# Designing a minibinder against the ribosomal silencing factor RsfS

Our target is RsfS, a bacterial protein that keeps the two ribosomal subunits from joining. The site we are looking at spans a face of its beta sheet, the adjoining loops and a helical stretch near its C-terminus.

Here is the target: MLPGILPGGITLQYSGVSVKIETEQKLEIVQRLLVAKKADEIEVIDLRGRTLIADYFVVCSGTSNTHIKAIADGLIAEGKDEGLKKDRVEGYAQACWVLVDYGDVVVHIFAREEREYYDIESLWKATVAKLEIRE

And here is the starting binder, with 75 residues: MKIKKIKKRLKRVIKIIRFYLRSLLRRAVRRMRKIGNEKERKKIIEKFLKELDVLYKILEYFYEYKIIKKFLKIQ

This is the structural model for those sequences.
């Protein structure tokens, strides 16, 4: 039994969490679901304290457009069942670079060719840190 | 030629920058709503403006490095 009442009078009945899901819990759920959907090369980029954009990017690959859509579909549907609140999805139709926005955690699902070309892991790891360091 | 491919890749970068910009704005506003101190809210605004410059530099990186390097240095 997991009944709960949040400050401000909102009552959350359970099957869900009685309090807001914390960023670290979002990250755990996302990683587990990506593994379950057989996403490849799952990388977590820690952005805390460096940007307002997000606390974490989670980057992964699918092997085909169909697999990329299946990863996104599974993440969204099963994430909702576990209490994740999706803000938006970008790029689903093209299925070569899909973003799923959970606010504090942003998931990037790439075709491998696009992942290598854009290389956002290096960009975000280097640009944010290097701007602080190189000055 | 590859102009159509280059335009397609630039359009995608612009879409991603817009995605990041929306995230930046929403989270900046959310933090400002939690802060009752005007001085601290001004600090969030300053960080927001600094991060706009980071997003501009990301766009510039893709335009200059990925696109111009292909035109100038590819054999």
């Amino acid at each position: 039994m997991l009944p709960g009442i949040l400050p401000g009078g909102i009552t959350l009945q359970y099957s869900g969490v009685s309090v807001k899901i914390e960023t670290e819990q979002k990250l755990e759920i996302v990683q587990r679901l990506l593994v379950a959907k057989k996403a490849d090369e799952i990388e977590v980029i820690d952005l805390r304290g460096r940007t307002l954009i997000a606390d974490y990017f989670v980057v992964c690959s699918g092997t085909s457009n169909t697999h990329i859509k299946a990863i996104a579909d599974g993440l969204i549907a099963e994430g909702k069942d576990e209490g994740l609140k999706k803000d938006r999805v970008e790029g689903y139709a093209q299925a070569c670079w899909v973003l799923v926005d959970y606010g504090d955690v942003v998931v990037h699902i790439f075709a491998r060719e696009e992942r290598e070309y854009y290389d956002i892991e290096s960009l975000w790891k280097a640009t944010v840190a290097k701007l602080e360091i190189r000055e | 030629m590859k102009i159509k491919k280059i335009k397609k890749r630039l359009k995608r970068v612009i879409k991603i920058i817009r995605f990041y910009l929306r995230s930046l704005l929403r989270r900046a506003v959310r933090r400002m709503r939690k802060i009752g101190n005007e001085k601290e809210r001004k600090k969030i605004i300053e960080k927001f403006l600094k991060e706009l410059d980071v997003l501009y530099k990301i766009l510039e990186y893709f335009y200059e490095y990925k696109i111009i390097k292909k035109f100038l240095k590819i054999q």

The binder meets the site with two helices. A script makes each mutant from the best design so far, which we will call the working design. Every structure and outcome here is a model's prediction, and none comes from an experiment. Edited residues always belong to the binder, and the partners they touch belong to the target.

1. We begin with F19Y and E51N together. F19, on the first helix, lies against the target's sheet at R88, E90, L99, D101 and V106. E51, on the second, hydrogen bonds to target T51 and the backbone of L52. The mutant ranks far lower. The model cannot place it reliably, and we cannot yet divide the blame between the edits.

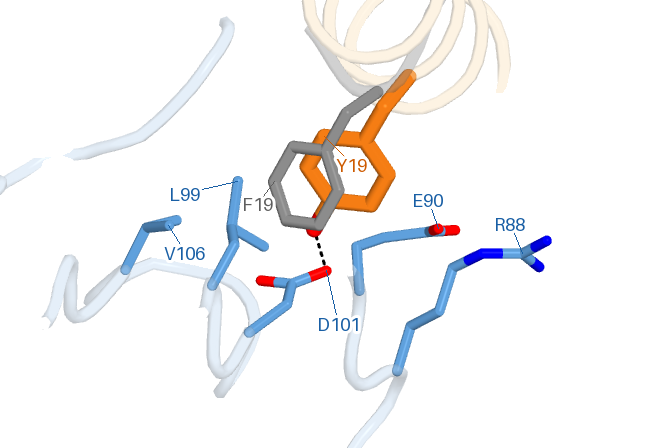
F19Y is shown among target R88, E90, L99, D101 and V106, with the old side chain gray, the new one orange and the target's residues blue. Only one of the repeated predictions is pictured each time, with dashes for its possible hydrogen bonds; the description keeps to bonds found in a majority of the models.

2. In Y20W, we replace a tyrosine that sits among target I53, F57, H108 and W124 and hydrogen bonds to W124. The edit is predicted to be advantageous and joins the working design. Tryptophan keeps those neighbours without the hydrogen bond, while binder E51 gains contact with target L131. The larger ring probably fills this mostly hydrophobic pocket better.

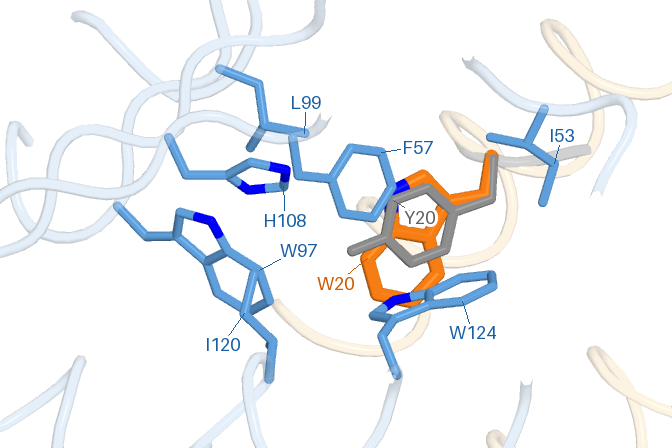
Y20W is shown with target I53, F57, H108 and W124.

3. E51K reverses the charge of the glutamate that hydrogen bonds to the target loop at T51 and L52. This mutant comes out far behind in the prediction, with no dependable placement. A likely reason is that a carboxylate can accept hydrogen bonds from a hydroxyl or a backbone NH, whereas charged lysine can only donate them.

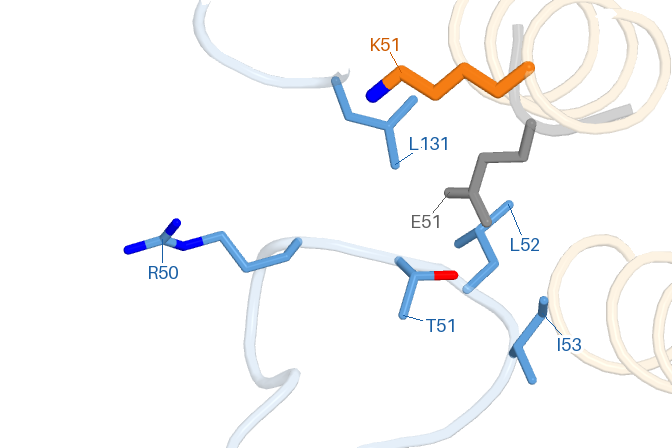
E51K, laid onto the working design's pose, appears beside target R50, T51 and L52.

4. F19E puts an acid in place of the ring that covers target L99 and V106, between E90 and D101. The prediction is that this is severely damaging. No trustworthy complex emerges, plausibly because the edit removes hydrophobic cover and brings a negative charge close to the target's own acids.

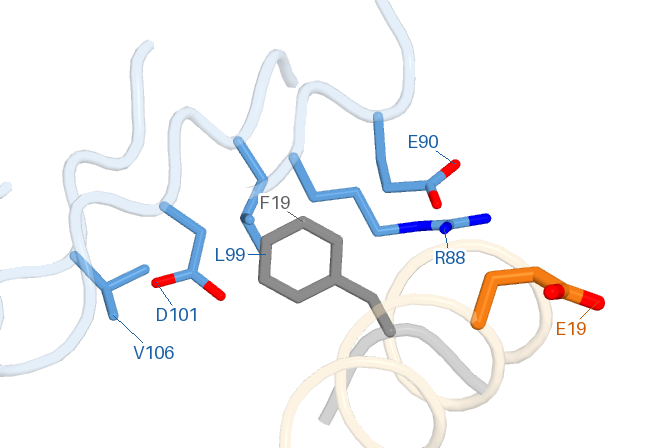
F19E is shown with target R88, E90, L99, D101 and V106.

5. Now take F19Y alone, which adds a hydroxyl to that same ring on the sheet. The modelled interaction gets weaker. Tyrosine gains a hydrogen bond to target D101 but loses E90, V106 and the backbone hydrogen bond to R88, suggesting that the hydroxyl shifts the ring from its seat. The first mutant suffers more, so E51N probably adds harm there, although the backgrounds differ at binder position 20.

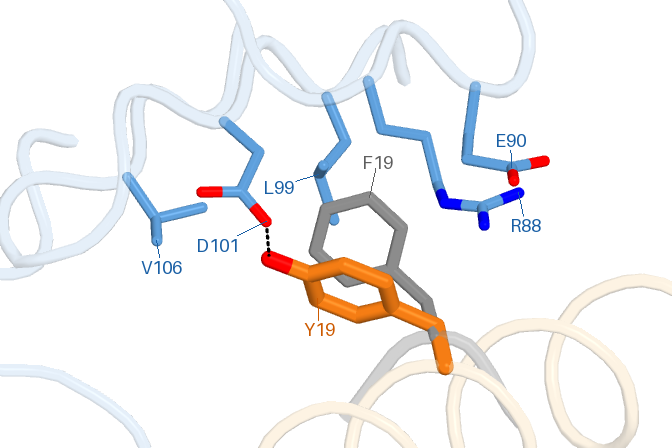
F19Y appears among target R88, E90, L99, D101 and V106.

6. Next come R12Y and W20M. R12 only grazes target G91, Q94, W97 and Y118, while W20 occupies the pocket beside W124. The pair ranks much lower. Y12 meets target C96 and Y118, and M20 keeps I53 and F57 but loses H108 and W124. An underfilled pocket would fit the earlier gain from tryptophan, though R12Y may contribute.

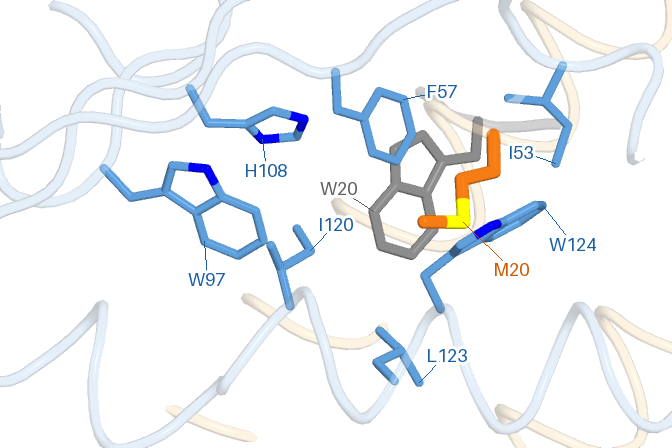
W20M is shown with target I53, F57, H108 and W124.

7. I44L and V54F both alter the second helix, where I44 brushes target L52 and V54 touches T127 and L131. They are predicted to be tolerated, with no clear gain, so the working design stays. L44 rests against L52, and F54 reaches W124 and T127. Contact with target L131 is lost, so the gains and losses may cancel.

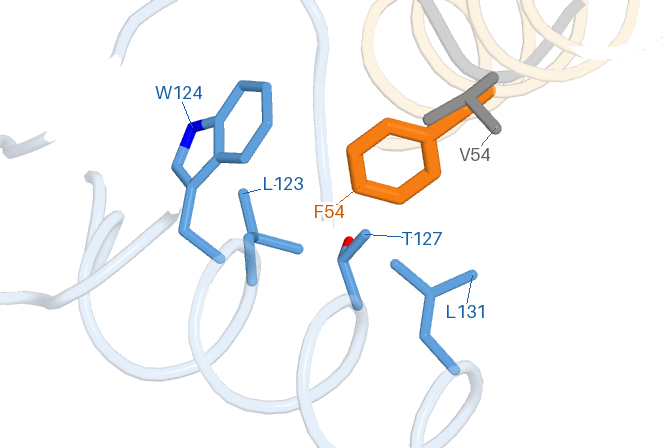
V54F appears beside target L123, W124, T127 and L131.

8. Consider R22L with F48Y. R22 forms a salt bridge with target D87, despite lying near the positive R88, and F48 has only a glancing contact with L52. The modelled interaction gets much weaker. Y48 now leans on L52, but L22 hardly reaches R88, and binder R26 also loses its bridge to D87. Losing this charge pairing may be the cost, but neither edit is tested alone.

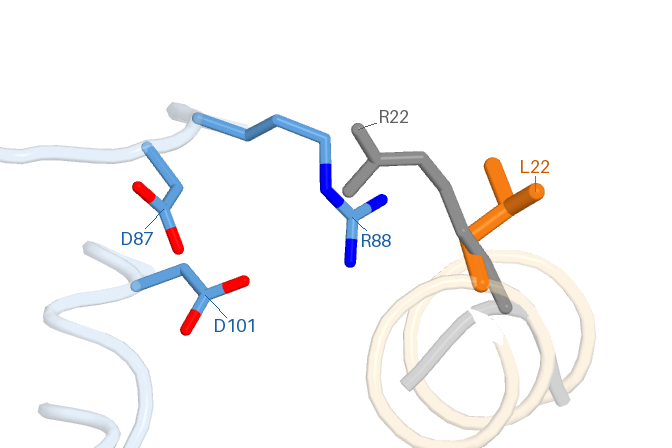
R22L is shown with target D87, R88 and D101.

9. F19L and F62W change the phenylalanine on the sheet and another that rests on target Y118 and L123. This mutant comes out behind in the prediction. L19 keeps R88, E90 and L99 but misses D101 and V106, while W62 trades Y118 for I120. Leucine may cover too little of the sheet, although the tryptophan could share responsibility.

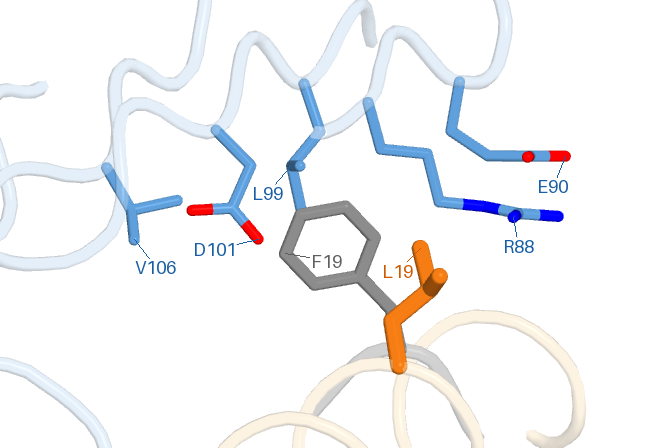
F19L appears among target R88, E90, L99, D101 and V106.

10. We turn to K15R and E51D. K15 scarcely reaches target E90, and E51 holds the loop at T51 and L52. The mutant ranks higher, and both edits are carried forward. R15 makes a salt bridge with E90, while D51 preserves the loop hydrogen bonds from a shorter side chain. The new bridge, a less flexible acid, or both could explain the gain.

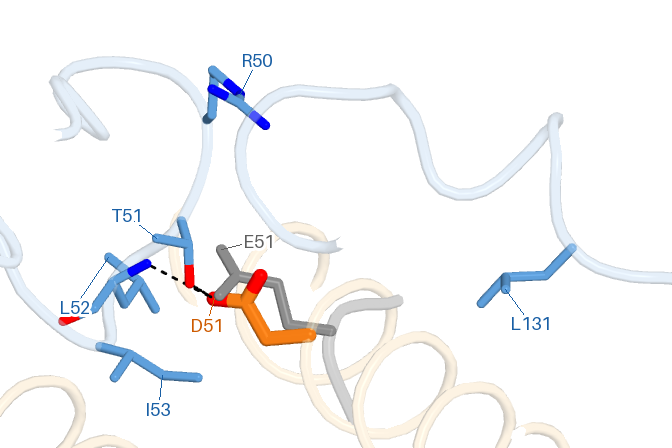
E51D is shown with target R50, T51, L52 and I53.

11. R9K and L24N act on different parts of the site. R9 pairs with target E113 and E114 and lies along Y117 and Y118, while L24 nestles against L52 and I53. Together the edits are predicted to be very damaging. The model finds no convincing arrangement, and either the lost arginine or the lost hydrophobic contact could be responsible.

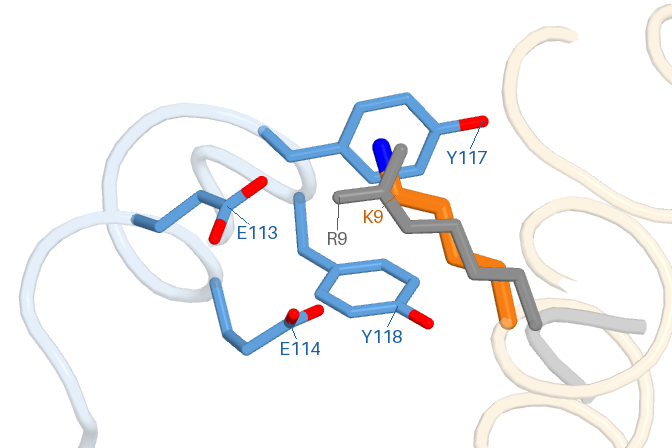
R9K, laid onto the working design's pose, appears with target E113, E114, Y117 and Y118.

12. This mutant combines R9K and L24N with R31K, which replaces an arginine touching target L52. It also falls far behind the working design in the prediction. Its position on the target is again uncertain, so we learn only that R31K does not rescue the other edits.

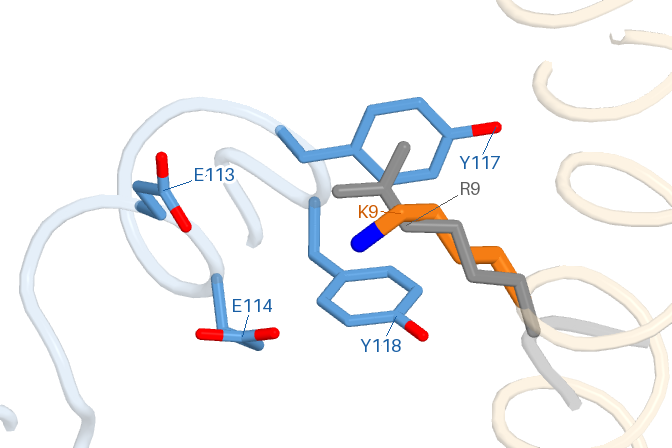
R9K is shown beside target E113, E114, Y117 and Y118.

13. Here is L24N by itself, exchanging the leucine against target L52 and I53 for a polar residue of similar size. It ranks far lower, again without a reliable complex. An amide presumably gives up water here and gets little in return from the hydrophobic side chains. This edit is enough to account for the previous two results, leaving the effects of R9K and R31K unknown.

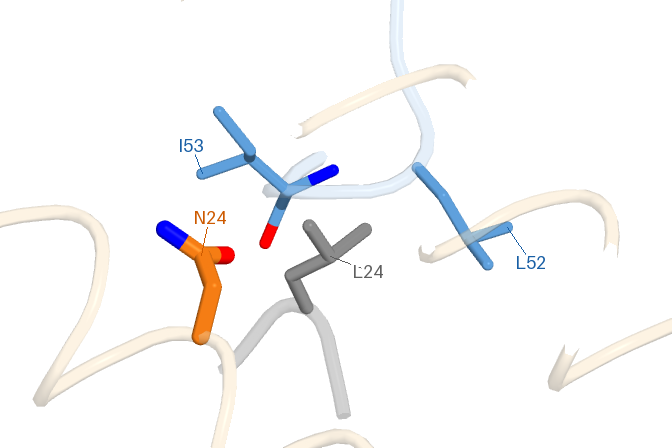
L24N is shown with target L52 and I53.

14. L24F, R27V and V54I arrive together. L24 touches target L52 and I53, and V54 now touches V128. R27 hydrogen bonds to the backbone of L52 and I53 and forms salt bridges with D55 and D104. The combination is predicted to be highly damaging, and the model cannot settle on a placement. Valine cannot supply arginine's polar network, and phenylalanine may crowd the loop, but we cannot separate the edits.

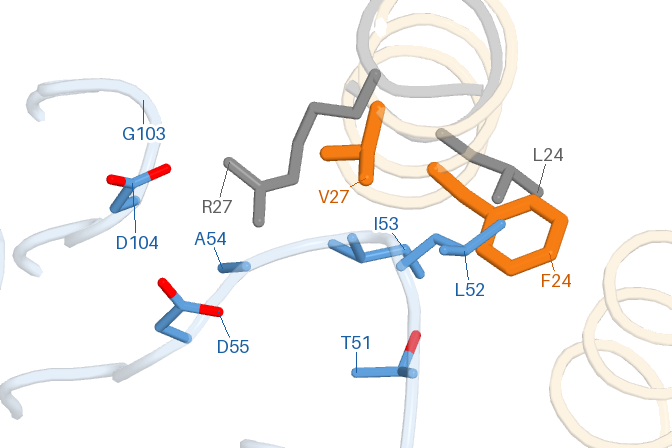
R27V and L24F, laid onto the working design's pose, appear with target L52, I53, D55 and D104.

15. R12H and I16Y sit a helical turn apart. R12 now contacts target C96, W97 and Y118, and I16 contacts W97 and L99. The modelled interaction becomes far weaker. H12 gains a hydrogen bond to Y118, but Y16 loses L99, and binder R9 and R15 lose their bridges to target E114 and E90, respectively. One possibility is that the bulky tyrosine displaces the helix, though the histidine may matter too.

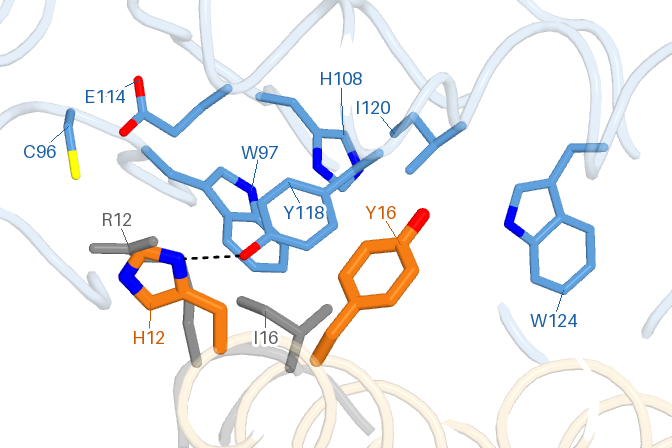
R12H and I16Y are shown with target C96, W97, E114 and Y118.

16. Y56K changes a second-helix tyrosine that has no lasting contact with the target. The mutant comes out about level in the prediction, and the edit is not kept. Lysine finds no steady partner either, as we might expect for a position outside the interface.

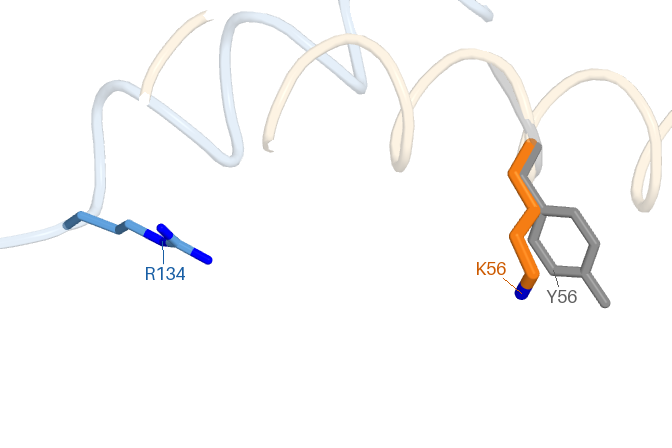
Y56K is shown with target R134.

17. Now we combine K8F, I16V and V54L. K8 has no regular partner, I16 lies on target W97 and L99, and V54 touches V128. The mutant comes out ahead in the prediction and becomes the working design. F8 reaches Q94 and C96, V16 keeps W97 and L99, and L54 meets W124, although binder R12 no longer rests against W97 and Y118. Added nonpolar contact may explain the gain, but no single edit can take the credit.

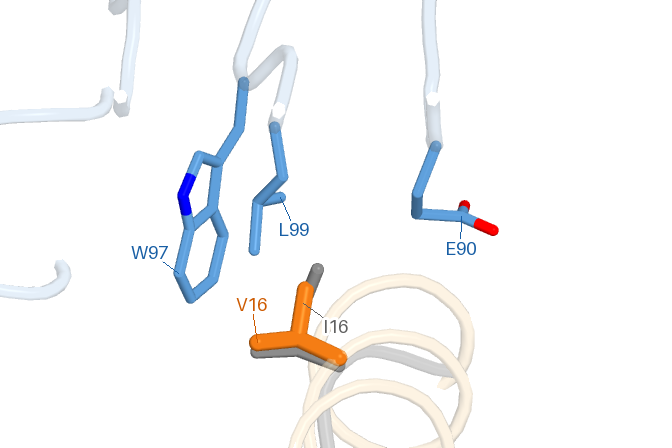
I16V appears beside target E90, W97 and L99.

That mutant is the best design overall. It carries K8F, K15R, I16V, Y20W, E51D and V54L, ranks far higher than the start, and has a confidently predicted interface.

Here is its sequence: MKIKKIKFRLKRVIRVIRFWLRSLLRRAVRRMRKIGNEKERKKIIEKFLKDLDLLYKILEYFYEYKIIKKFLKIQ

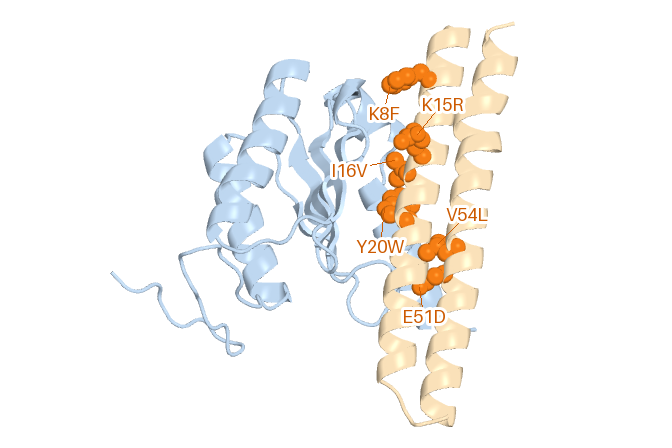
The whole final complex is shown with the target pale blue, the binder pale orange and the side chains that differ from the start as orange spheres.

So what does RsfS want from a binder? The predictions favor a hydrophobic stripe along the binder's first helix, and single edits give the clearest evidence for it. Position 19 prefers phenylalanine over the target's sheet, position 20 prefers tryptophan in the pocket by F57 and W124, and position 24 prefers leucine against L52 and I53. With less certainty, since they arrive together, the predictions also favor an aromatic at binder position 8, a compact aliphatic at 16 and leucine at 54.

Around that stripe, the favored designs match the target's polar groups. Binder arginines 9, 15, 22 and 27 face its acids, though these positions are only ever edited alongside others. At binder position 51, an acid hydrogen bonds to the target's T51 and L52 loop.

The predictions argue against a hydroxyl or an acid at binder position 19, an amide at 24 and a positive charge at 51. More tentatively, they disfavor shrinking position 20, enlarging 16, or swapping arginine 22 or 27 for a hydrophobic residue. At positions 19 and 20 alike, they appear to favor a well-fitted ring over an extra hydrogen bond.